A tryptophan in a loop near the N terminus was the most distinctive residue of this site, lying among leucines, prolines, a phenylalanine and a short strand. The target was a two-copy leucine-rich repeat sequence from Gemmata sp. SH-PL17, and the binder was a nanobody. Nothing was measured in a laboratory: structures and outcomes alike were computed predictions.

Target: MCGIYAWWTEPLFASPFLSRLESIDLEGLELNAHDVELLAAHPDLSRLRELVLADNDIRTEGAIALANMPQLRGLESLDVRGNRITDRGARALAQSEYLGQLKELYITKNSIRDRNWAVLESRFGDALH

Starting binder: EVQLVESGGGQVETGGSLRLSCQASGSTFSDMILAWFRQRPGKEREFVATIDENGGTTTYGSSVKGRFTISRDNAKSTVYLQMNSLKPEDTAVYYCYALSVRGSSWGQGTQVTVSS

Predicted structure:
Amino acid sequence: MCGIYAWWTEPLFASPFLSRLESIDLEGLELNAHDVELLAAHPDLSRLRELVLADNDIRTEGAIALANMPQLRGLESLDVRGNRITDRGARALAQSEYLGQLKELYITKNSIRDRNWAVLESRFGDALH
Amino acid sequence: EVQLVESGGGQVETGGSLRLSCQASGSTFSDMILAWFRQRPGKEREFVATIDENGGTTTYGSSVKGRFTISRDNAKSTVYLQMNSLKPEDTAVYYCYALSVRGSSWGQGTQVTVSS
């Protein structure tokens, strides 16, 4: 858990500018699950089509937070490679009622066993990478 | 795609000043949020400063607040980092970062070295 001062992501993820974005690329910025929760608090991401969170540290709780974001209903591409996501996180993403528009899901380089990879394949089919 | 080119790095003594520049091309500059990050020797990349698309909101990392100033000149498609009262711990590679409606980009980095 981050026990240090307020993170730089708070003013960024609170910005009204995010409602104009179709793509947000946050690869390799040491983001954690709390940063995903800040993003999830944004009132309007309805234009967002692509979200890149590769090579961060969002873990299973970050994946669960993403899975529970109604703001992602229009999302077409999600990249969460290299985030230490476990089987629980994979199942949450596969069961999400909000990720129905995904054309691409990148989720390799995590801690997902073959059984739960198959769950992802069942839900996402050709979108899974 | 947005391309970012940093310049203005170099060597300076403790207490000195430098001004970094980052020129953007390939997209509409006035629609970008711009930031500076740095990577000190042996450390992970860390946030330095950000400026919103209008220049009205700036945010600084705690270690540089009061010493560094981010600014932008939309006519020149350029973001600046004025670094005053430099310390040896400011020695790092400084990276320009842009977030636009079409995605994000990183510059190649410019070295700043502060000698005691």
């Amino acid at each position: 858990m981050c026990g240090i001062y307020a993170w730089w992501t708070e003013p960024l993820f609170a910005s009204p500018f995010l409602s104009r974005l179709e793509s947000i690329d946050l690869e390799g910025l040491e983001l954690n699950a709390h940063d995903v929760e800040l993003l999830a608090a944004h009132p309007d991401l309805s234009r967002l089509r692509e979200l890149v969170l590769a090579d961060n540290d969002i873990r299973t709780e970050g994946a669960i937070a993403l899975a529970n974001m109604p703001q992602l209903r229009g999302l077409e591409s999600l990249d969460v490679r290299g985030n230490r996501i476990t089987d629980r996180g994979a199942r949450a993403l596969a069961q999400s009622e909000y990720l129905g528009q995904l054309k691409e899901l990148y989720i390799t380089k995590n801690s997902i066993r073959d059984r739960n990879w198959a769950v992802l394949e069942s839900r996402f089919g050709d979108a899974l990478h | 795609e947005v391309q970012l080119v940093e310049s203005g790095g170099g060597q300076v003594e403790t207490g000195g000043s430098l001004r970094l520049s980052c020129q953007a091309s390939g997209s509409t500059f006035s629609d970008m949020i711009l930031a500076w990050f740095r990577q000190r020797p042996g450390k992970e990349r860390e946030f330095v400063a950000t400026i919103d698309e209008n220049g009205g909101t700036t945010t600084y990392g705690s270690s540089v607040k009061g010493r560094f100033t981010i600014s932008r000149d939309n006519a020149k498609s350029t973001v600046y980092l004025q670094m005053n009262s430099l310390k040896p711990e400011d020695t790092a590679v400084y990276y320009c970062y842009a977030l636009s409606v079409r995605g994000s980009s990183w510059g190649q980095g410019t070295q700043v070295t502060v000698s005691s």

Numbering is sequential along each chain, with no antibody scheme applied. At the start, the binder's framework residues F37, F47 and W106 covered target W8 and L29. Its CDRs met a nonpolar patch formed by P11, L12, F17 and L21, made a salt bridge with R20, and hydrogen-bonded to the strand backbone at D25. All substitutions were in the binder, each made on the best design so far, the baseline.

## Trial 1: Position 53

E53->Y replaced a CDR2 glutamate that rested against target F17. With tyrosine in place, the binder was predicted to match the baseline. The ring met the same phenylalanine and found no new partner, and the substitution was not kept.

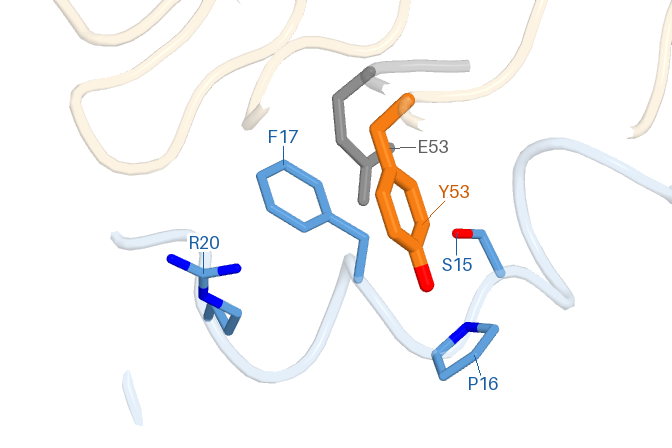
E53->Y, with the old side chain gray, the new one orange, and target S15, P16, F17 and R20 blue. Each close-up shows one of several predicted models, with close polar atoms joined by dashes; the discussion ignores those that don't recur across predictions.

## Trial 2: Positions 33 and 102

I33->L + R102->K changed a CDR1 isoleucine lying against target L12 and F17, and a CDR3 arginine with no consistent partner. The pair appeared neutral for predicted binding and was dropped. Leucine reached the same residues and lysine stayed free, as might be expected of such conservative changes.

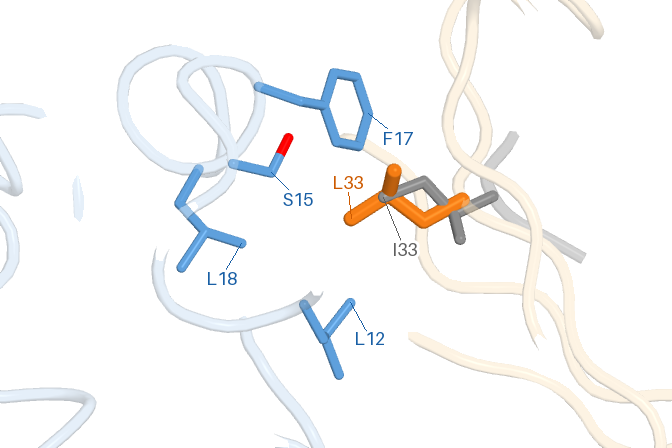
I33->L beside target L12, S15, F17 and L18.

## Trial 3: Position 53

The E53->F variant again replaced the glutamate beside target F17. It was computed to bind neither more strongly nor more weakly, so glutamate stayed. Phenylalanine kept the F17 contact, while binder F47 and T59 picked up target W7 to no evident benefit.

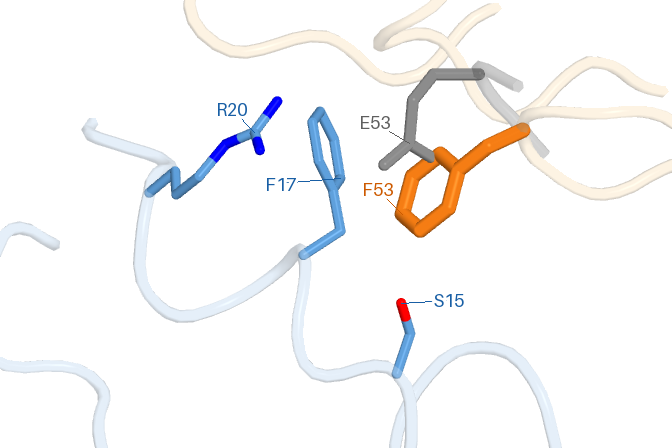
E53->F with target S15, F17 and R20.

## Trial 4: Position 33

I33->F enlarged the CDR1 residue touching target L12 and F17. With it, the binder outperformed the baseline in the prediction, and F33 was carried forward. The ring lay against target P11 and L12; elsewhere, binder L99 reached L12 and E53 hydrogen-bonded to target S15. Since leucine had offered no gain, the broader aromatic face probably suited this nonpolar patch better.

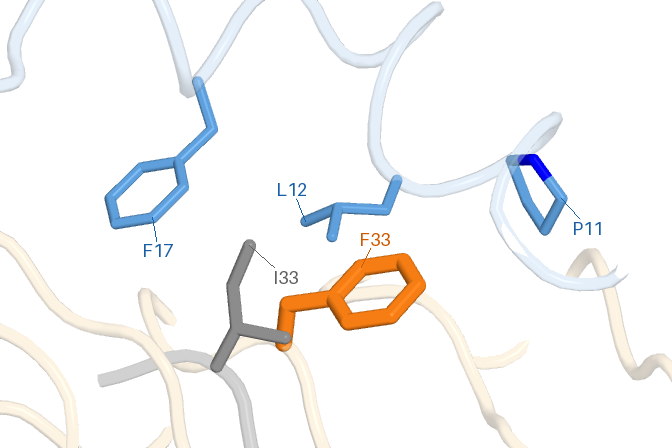
I33->F among target P11, L12 and F17.

## Trial 5: Positions 100 and 101

S100->Q + V101->P altered adjacent CDR3 residues. The serine had grazed target F17 and L21, and the valine had leaned on R20 and L21. Together the substitutions appeared to boost predicted binding, and both entered the baseline.

Q100 remained peripheral, while P101 kept R20 and made a main-chain hydrogen bond with target E22. Binder F33 gained F17, though E53 lost its bond to S15. Proline restricts the backbone and may have set the loop up for pairing, but neither substitution was tested alone.

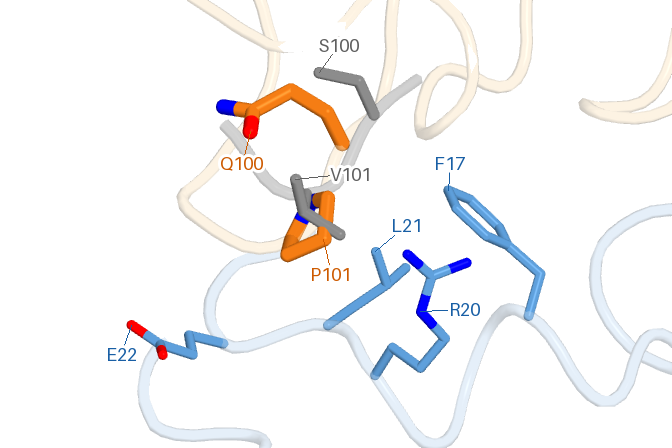
S100->Q + V101->P near target F17, R20, L21 and E22.

## Trial 6: Positions 34, 99 and 104

In L34->F + L99->F + S104->N, the first leucine had no lasting target contact, the second touched L12, F17 and L21, and the serine bonded to the D25 backbone. Predicted binding was about unchanged, and the variant was set aside. F99 added target L26, but F34 and N104 held nothing steadily, and binder D31 lost its salt bridge to R20. Gains and losses may have cancelled.

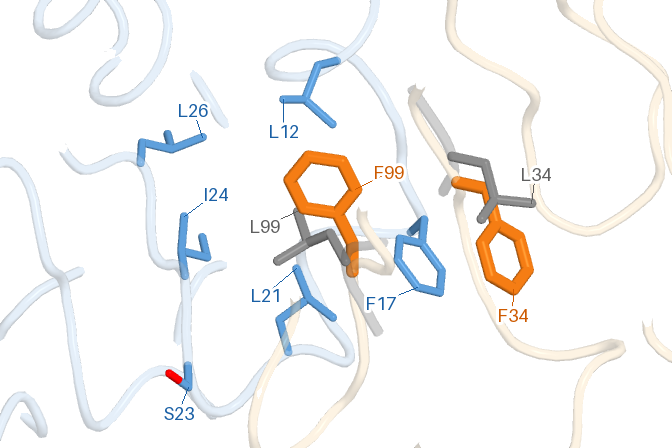
L34->F + L99->F with target L12, F17, L21 and L26.

## Trial 7: Positions 102 and 104

R102->K + S104->N replaced an arginine that brushed target E22 and S23, along with the serine bonded to D25. The resulting binder was modelled as level with the baseline and was not retained. K102 formed a salt bridge with E22, while N104 touched D25 without the hydrogen bond, perhaps an even exchange of polar interactions.

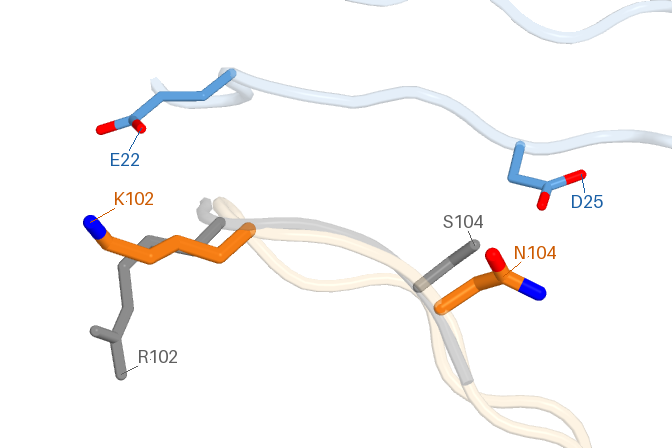
R102->K + S104->N opposite target E22 and D25.

## Trial 8: Position 99

L99->F alone replaced the leucine nestled against target L12, F17 and L21. It appeared to compromise predicted binding, so leucine remained. The ring kept L12 and reached L26 but gave up F17 and L21, suggesting that it fitted poorly in the loop as it then stood.

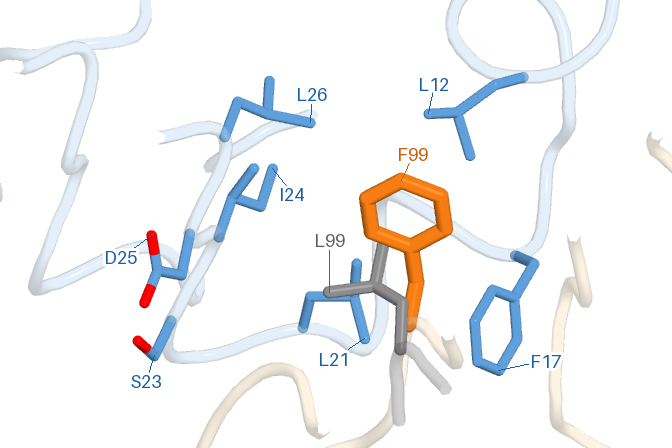
L99->F among target L12, F17, L21, I24 and L26.

## Trial 9: Positions 33, 59 and 102

F33->M + T59->F + R102->D changed the ring on target L12 and F17, a CDR2 threonine skimming P11, and the arginine near E22 and S23. This variant was the weaker predicted binder and was discarded.

M33 and D102 kept their predecessors' partners, and F59 spread over target W7, W8 and P11, so the contacts did not explain the loss. Removing the ring at 33 or placing an acid near E22 could have contributed.

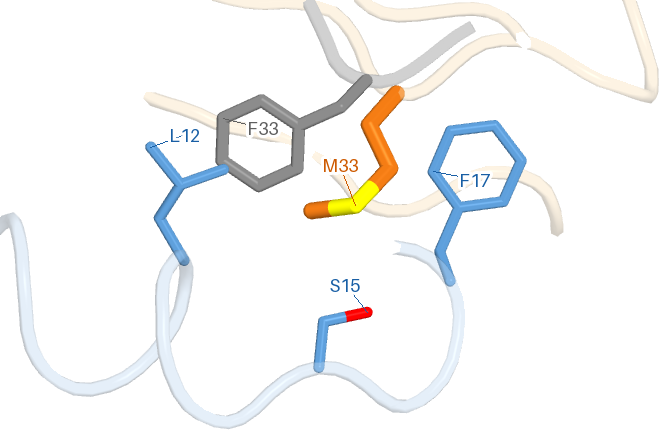
F33->M beside target L12, S15 and F17.

## Trial 10: Position 97

Y97->H replaced a CDR3 tyrosine hydrogen-bonded to the target's D25 backbone. With histidine, the binder was predicted to underperform the baseline, which stood. H97 only grazed D25, although binder F33 gained P11. The shorter, polar ring probably surrendered the bond without offering enough in return.

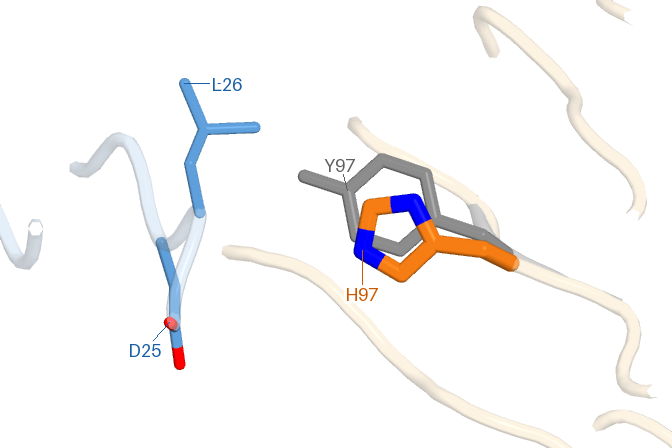
Y97->H next to target D25 and L26.

## Trial 11: Position 99

L99->I moved the branch point of the side chain touching target L12, F17 and L21. The computed effect on binding was neutral, and leucine stayed. Isoleucine preserved those contacts, suggesting that either aliphatic shape fitted here.

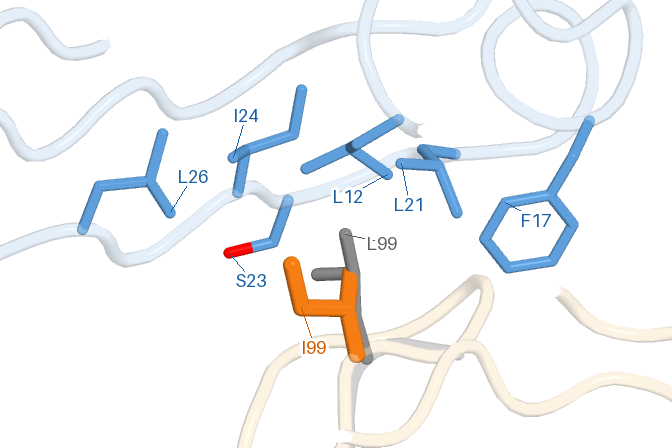
L99->I with target L12, F17, L21 and I24.

## Trial 12: Positions 97, 99 and 104

Y97->I + L99->F + S104->N replaced the tyrosine and serine bonded to the target's D25 backbone, plus the leucine on L12, F17 and L21. The variant was predicted to be a far stronger binder and became the baseline.

I97 had no stable target contact, but F99 now lay among W8, L12, I24 and L26, and N104 both rested on D25 and bonded to its backbone. Binder F33 traded F17 for P11, E53 regained S15, and T59 touched target Y5.

F99 had hurt alone, and F99 with N104 had brought no gain in trial 6, where Y97 remained and L34 also changed. Removing the bulky tyrosine may therefore have let the new ring settle differently, although the gain could be assigned only to the combination.

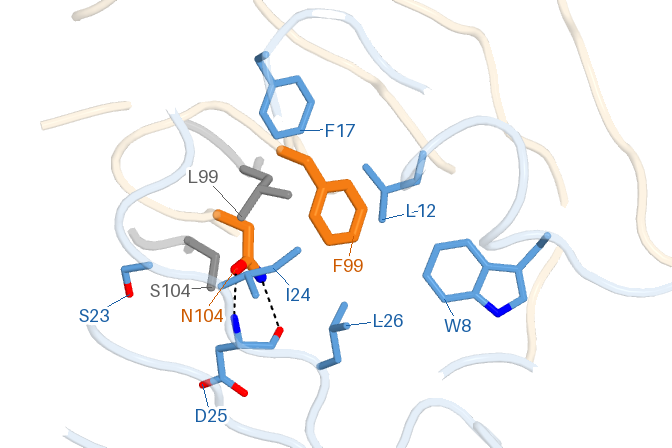
L99->F + S104->N with target W8, L12, I24, D25 and L26.

## Trial 13: Positions 59 and 101

T59->L + P101->Y changed the threonine on target Y5 and P11, and the proline that touched F17 and R20 and paired with E22. With both in place, the binder fell far below the baseline in the prediction, and neither was kept.

L59 met target W7 and P11, but Y101 merely brushed S23. The E22 bond disappeared, as did the main-chain bond between binder G103 and S23. Disrupted CDR3 pairing seemed the likeliest cause, though the proline's share was not isolated.

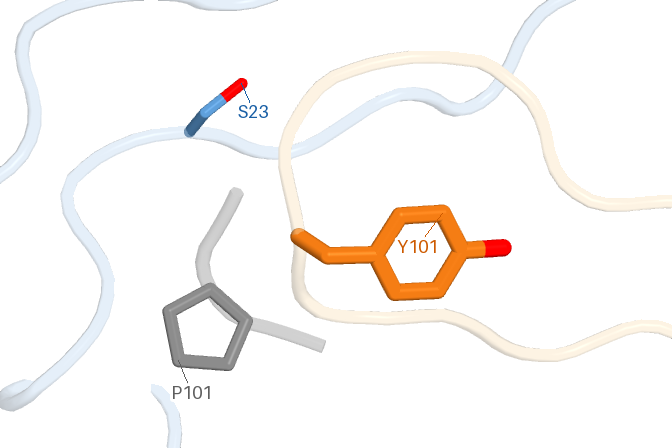
P101->Y near target S23, with the old binder superimposed on the new pose.

## Trial 14: Positions 33 and 99

F33->V + F99->L removed one ring from target P11 and L12 and another from W8, L12, I24 and L26. The pair appeared to compromise predicted binding severely and was rejected. The binder could not be placed reliably, leaving no new contacts to interpret. The smaller side chains may have left the surface around L12 underfilled.

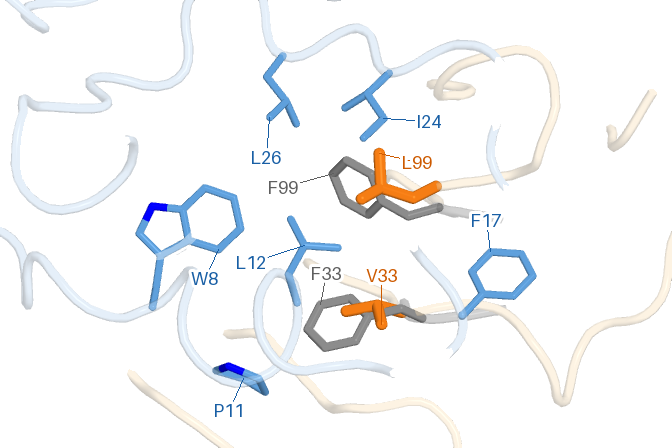
F33->V + F99->L with target W8, P11, L12, I24 and L26.

## Trial 15: Position 58

The T58->E variant put a charge at a CDR2 position with no regular target partner. Its expected binding was neither stronger nor weaker, and threonine stayed. Glutamate also made no steady contact, and the neighbouring T59 let go of target Y5 at no apparent cost.

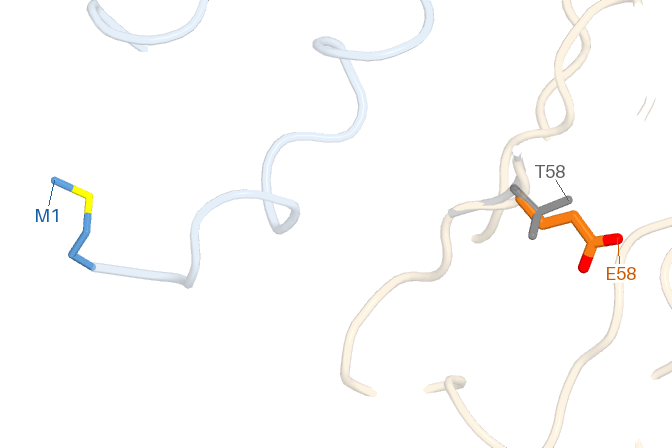
T58->E shown with target M1.

## Trial 16: Position 103

G103->R added a long side chain to the CDR3 glycine whose backbone paired with target S23. With arginine, the binder was predicted to underperform by a wide margin, so glycine remained. R103 made a salt bridge with target D25, but the S23 bond vanished and binder F99 lost I24. The charge pair apparently could not make up for a poorer fit along the strand.

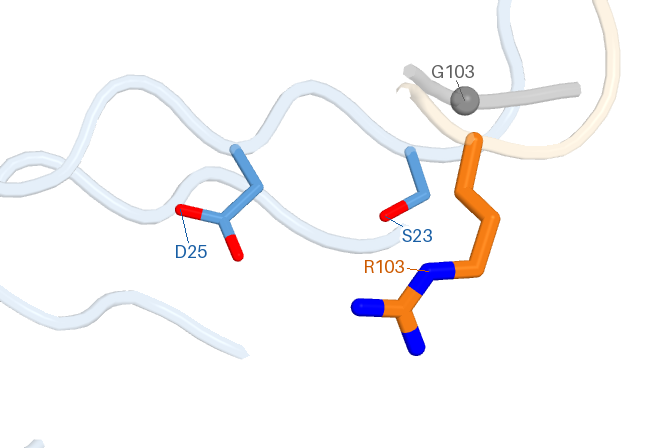
G103->R opposite target S23 and D25.

## Trial 17: Position 53

E53->L replaced the glutamate, by then hydrogen-bonded to target S15. The substitution appeared to strengthen modelled binding and joined the baseline. Leucine settled against target P16 and F17, and binder F33 recovered F17, while T59 lost Y5.

A compact nonpolar side chain plausibly suited these target rings better than a carboxylate. Tyrosine and phenylalanine had been neutral, but on an earlier baseline, so either shape or context could have made the difference.

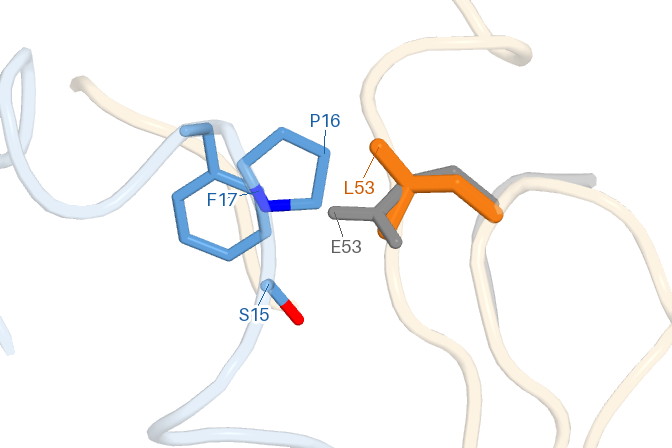
E53->L beside target S15, P16 and F17.

## Trial 18: Position 103

The G103->N variant put a modest, uncharged side chain on the glycine paired with target S23. It was the weaker binder in the prediction and was not adopted. N103 lost the main-chain bond and only skimmed S23. Since arginine had also broken that bond, the position probably depended on glycine's small size or backbone freedom.

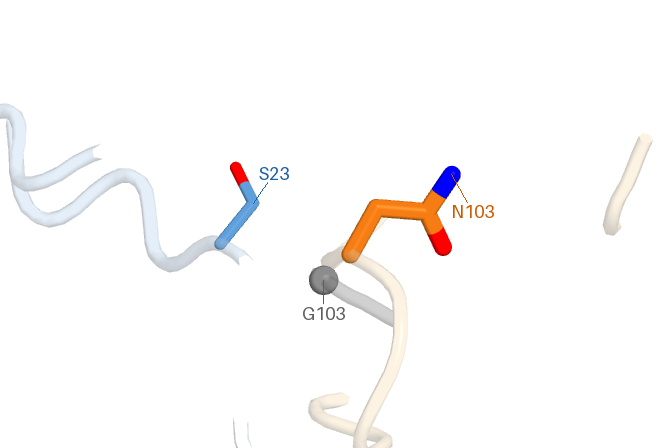
G103->N next to target S23.

## The best design and what the target favors

The best design came from trial 17 and carried I33->F + E53->L + Y97->I + L99->F + S100->Q + V101->P + S104->N. It had a confidently modelled interface and was predicted to bind far better than the start.

Final binder: EVQLVESGGGQVETGGSLRLSCQASGSTFSDMFLAWFRQRPGKEREFVATIDLNGGTTTYGSSVKGRFTISRDNAKSTVYLQMNSLKPEDTAVYYCIAFQPRGNSWGQGTQVTVSS

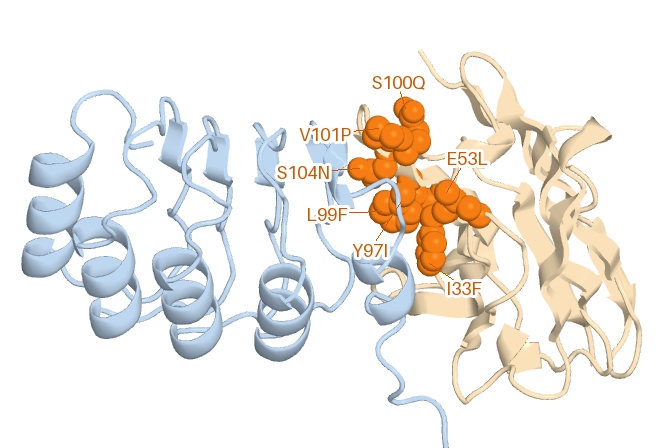
The whole final complex, with the target pale blue, the binder pale orange, and side chains that differ from the start as orange spheres.

The predictions favored well-fitted nonpolar side chains: phenylalanine at binder position 33 over target P11, L12 and F17, leucine at 53 against P16 and F17, and phenylalanine at 99 among W8, L12, I24 and L26. That last ring was favored only together with I97 and N104. The framework aromatics F37, F47 and W106 still covered target W8 and L29, and binder D31 still paired with R20, though none of these positions was varied.

Along the target's strand, the predictions favored hydrogen bonds to the backbone, from binder P101 to E22, G103 to S23 and N104 to D25. Added salt bridges to E22 or D25 came with no net gain. The changes to avoid were a side chain at 103, histidine at 97, phenylalanine at 99 on its own, and combinations that removed the proline at 101 or the rings at 33 and 99.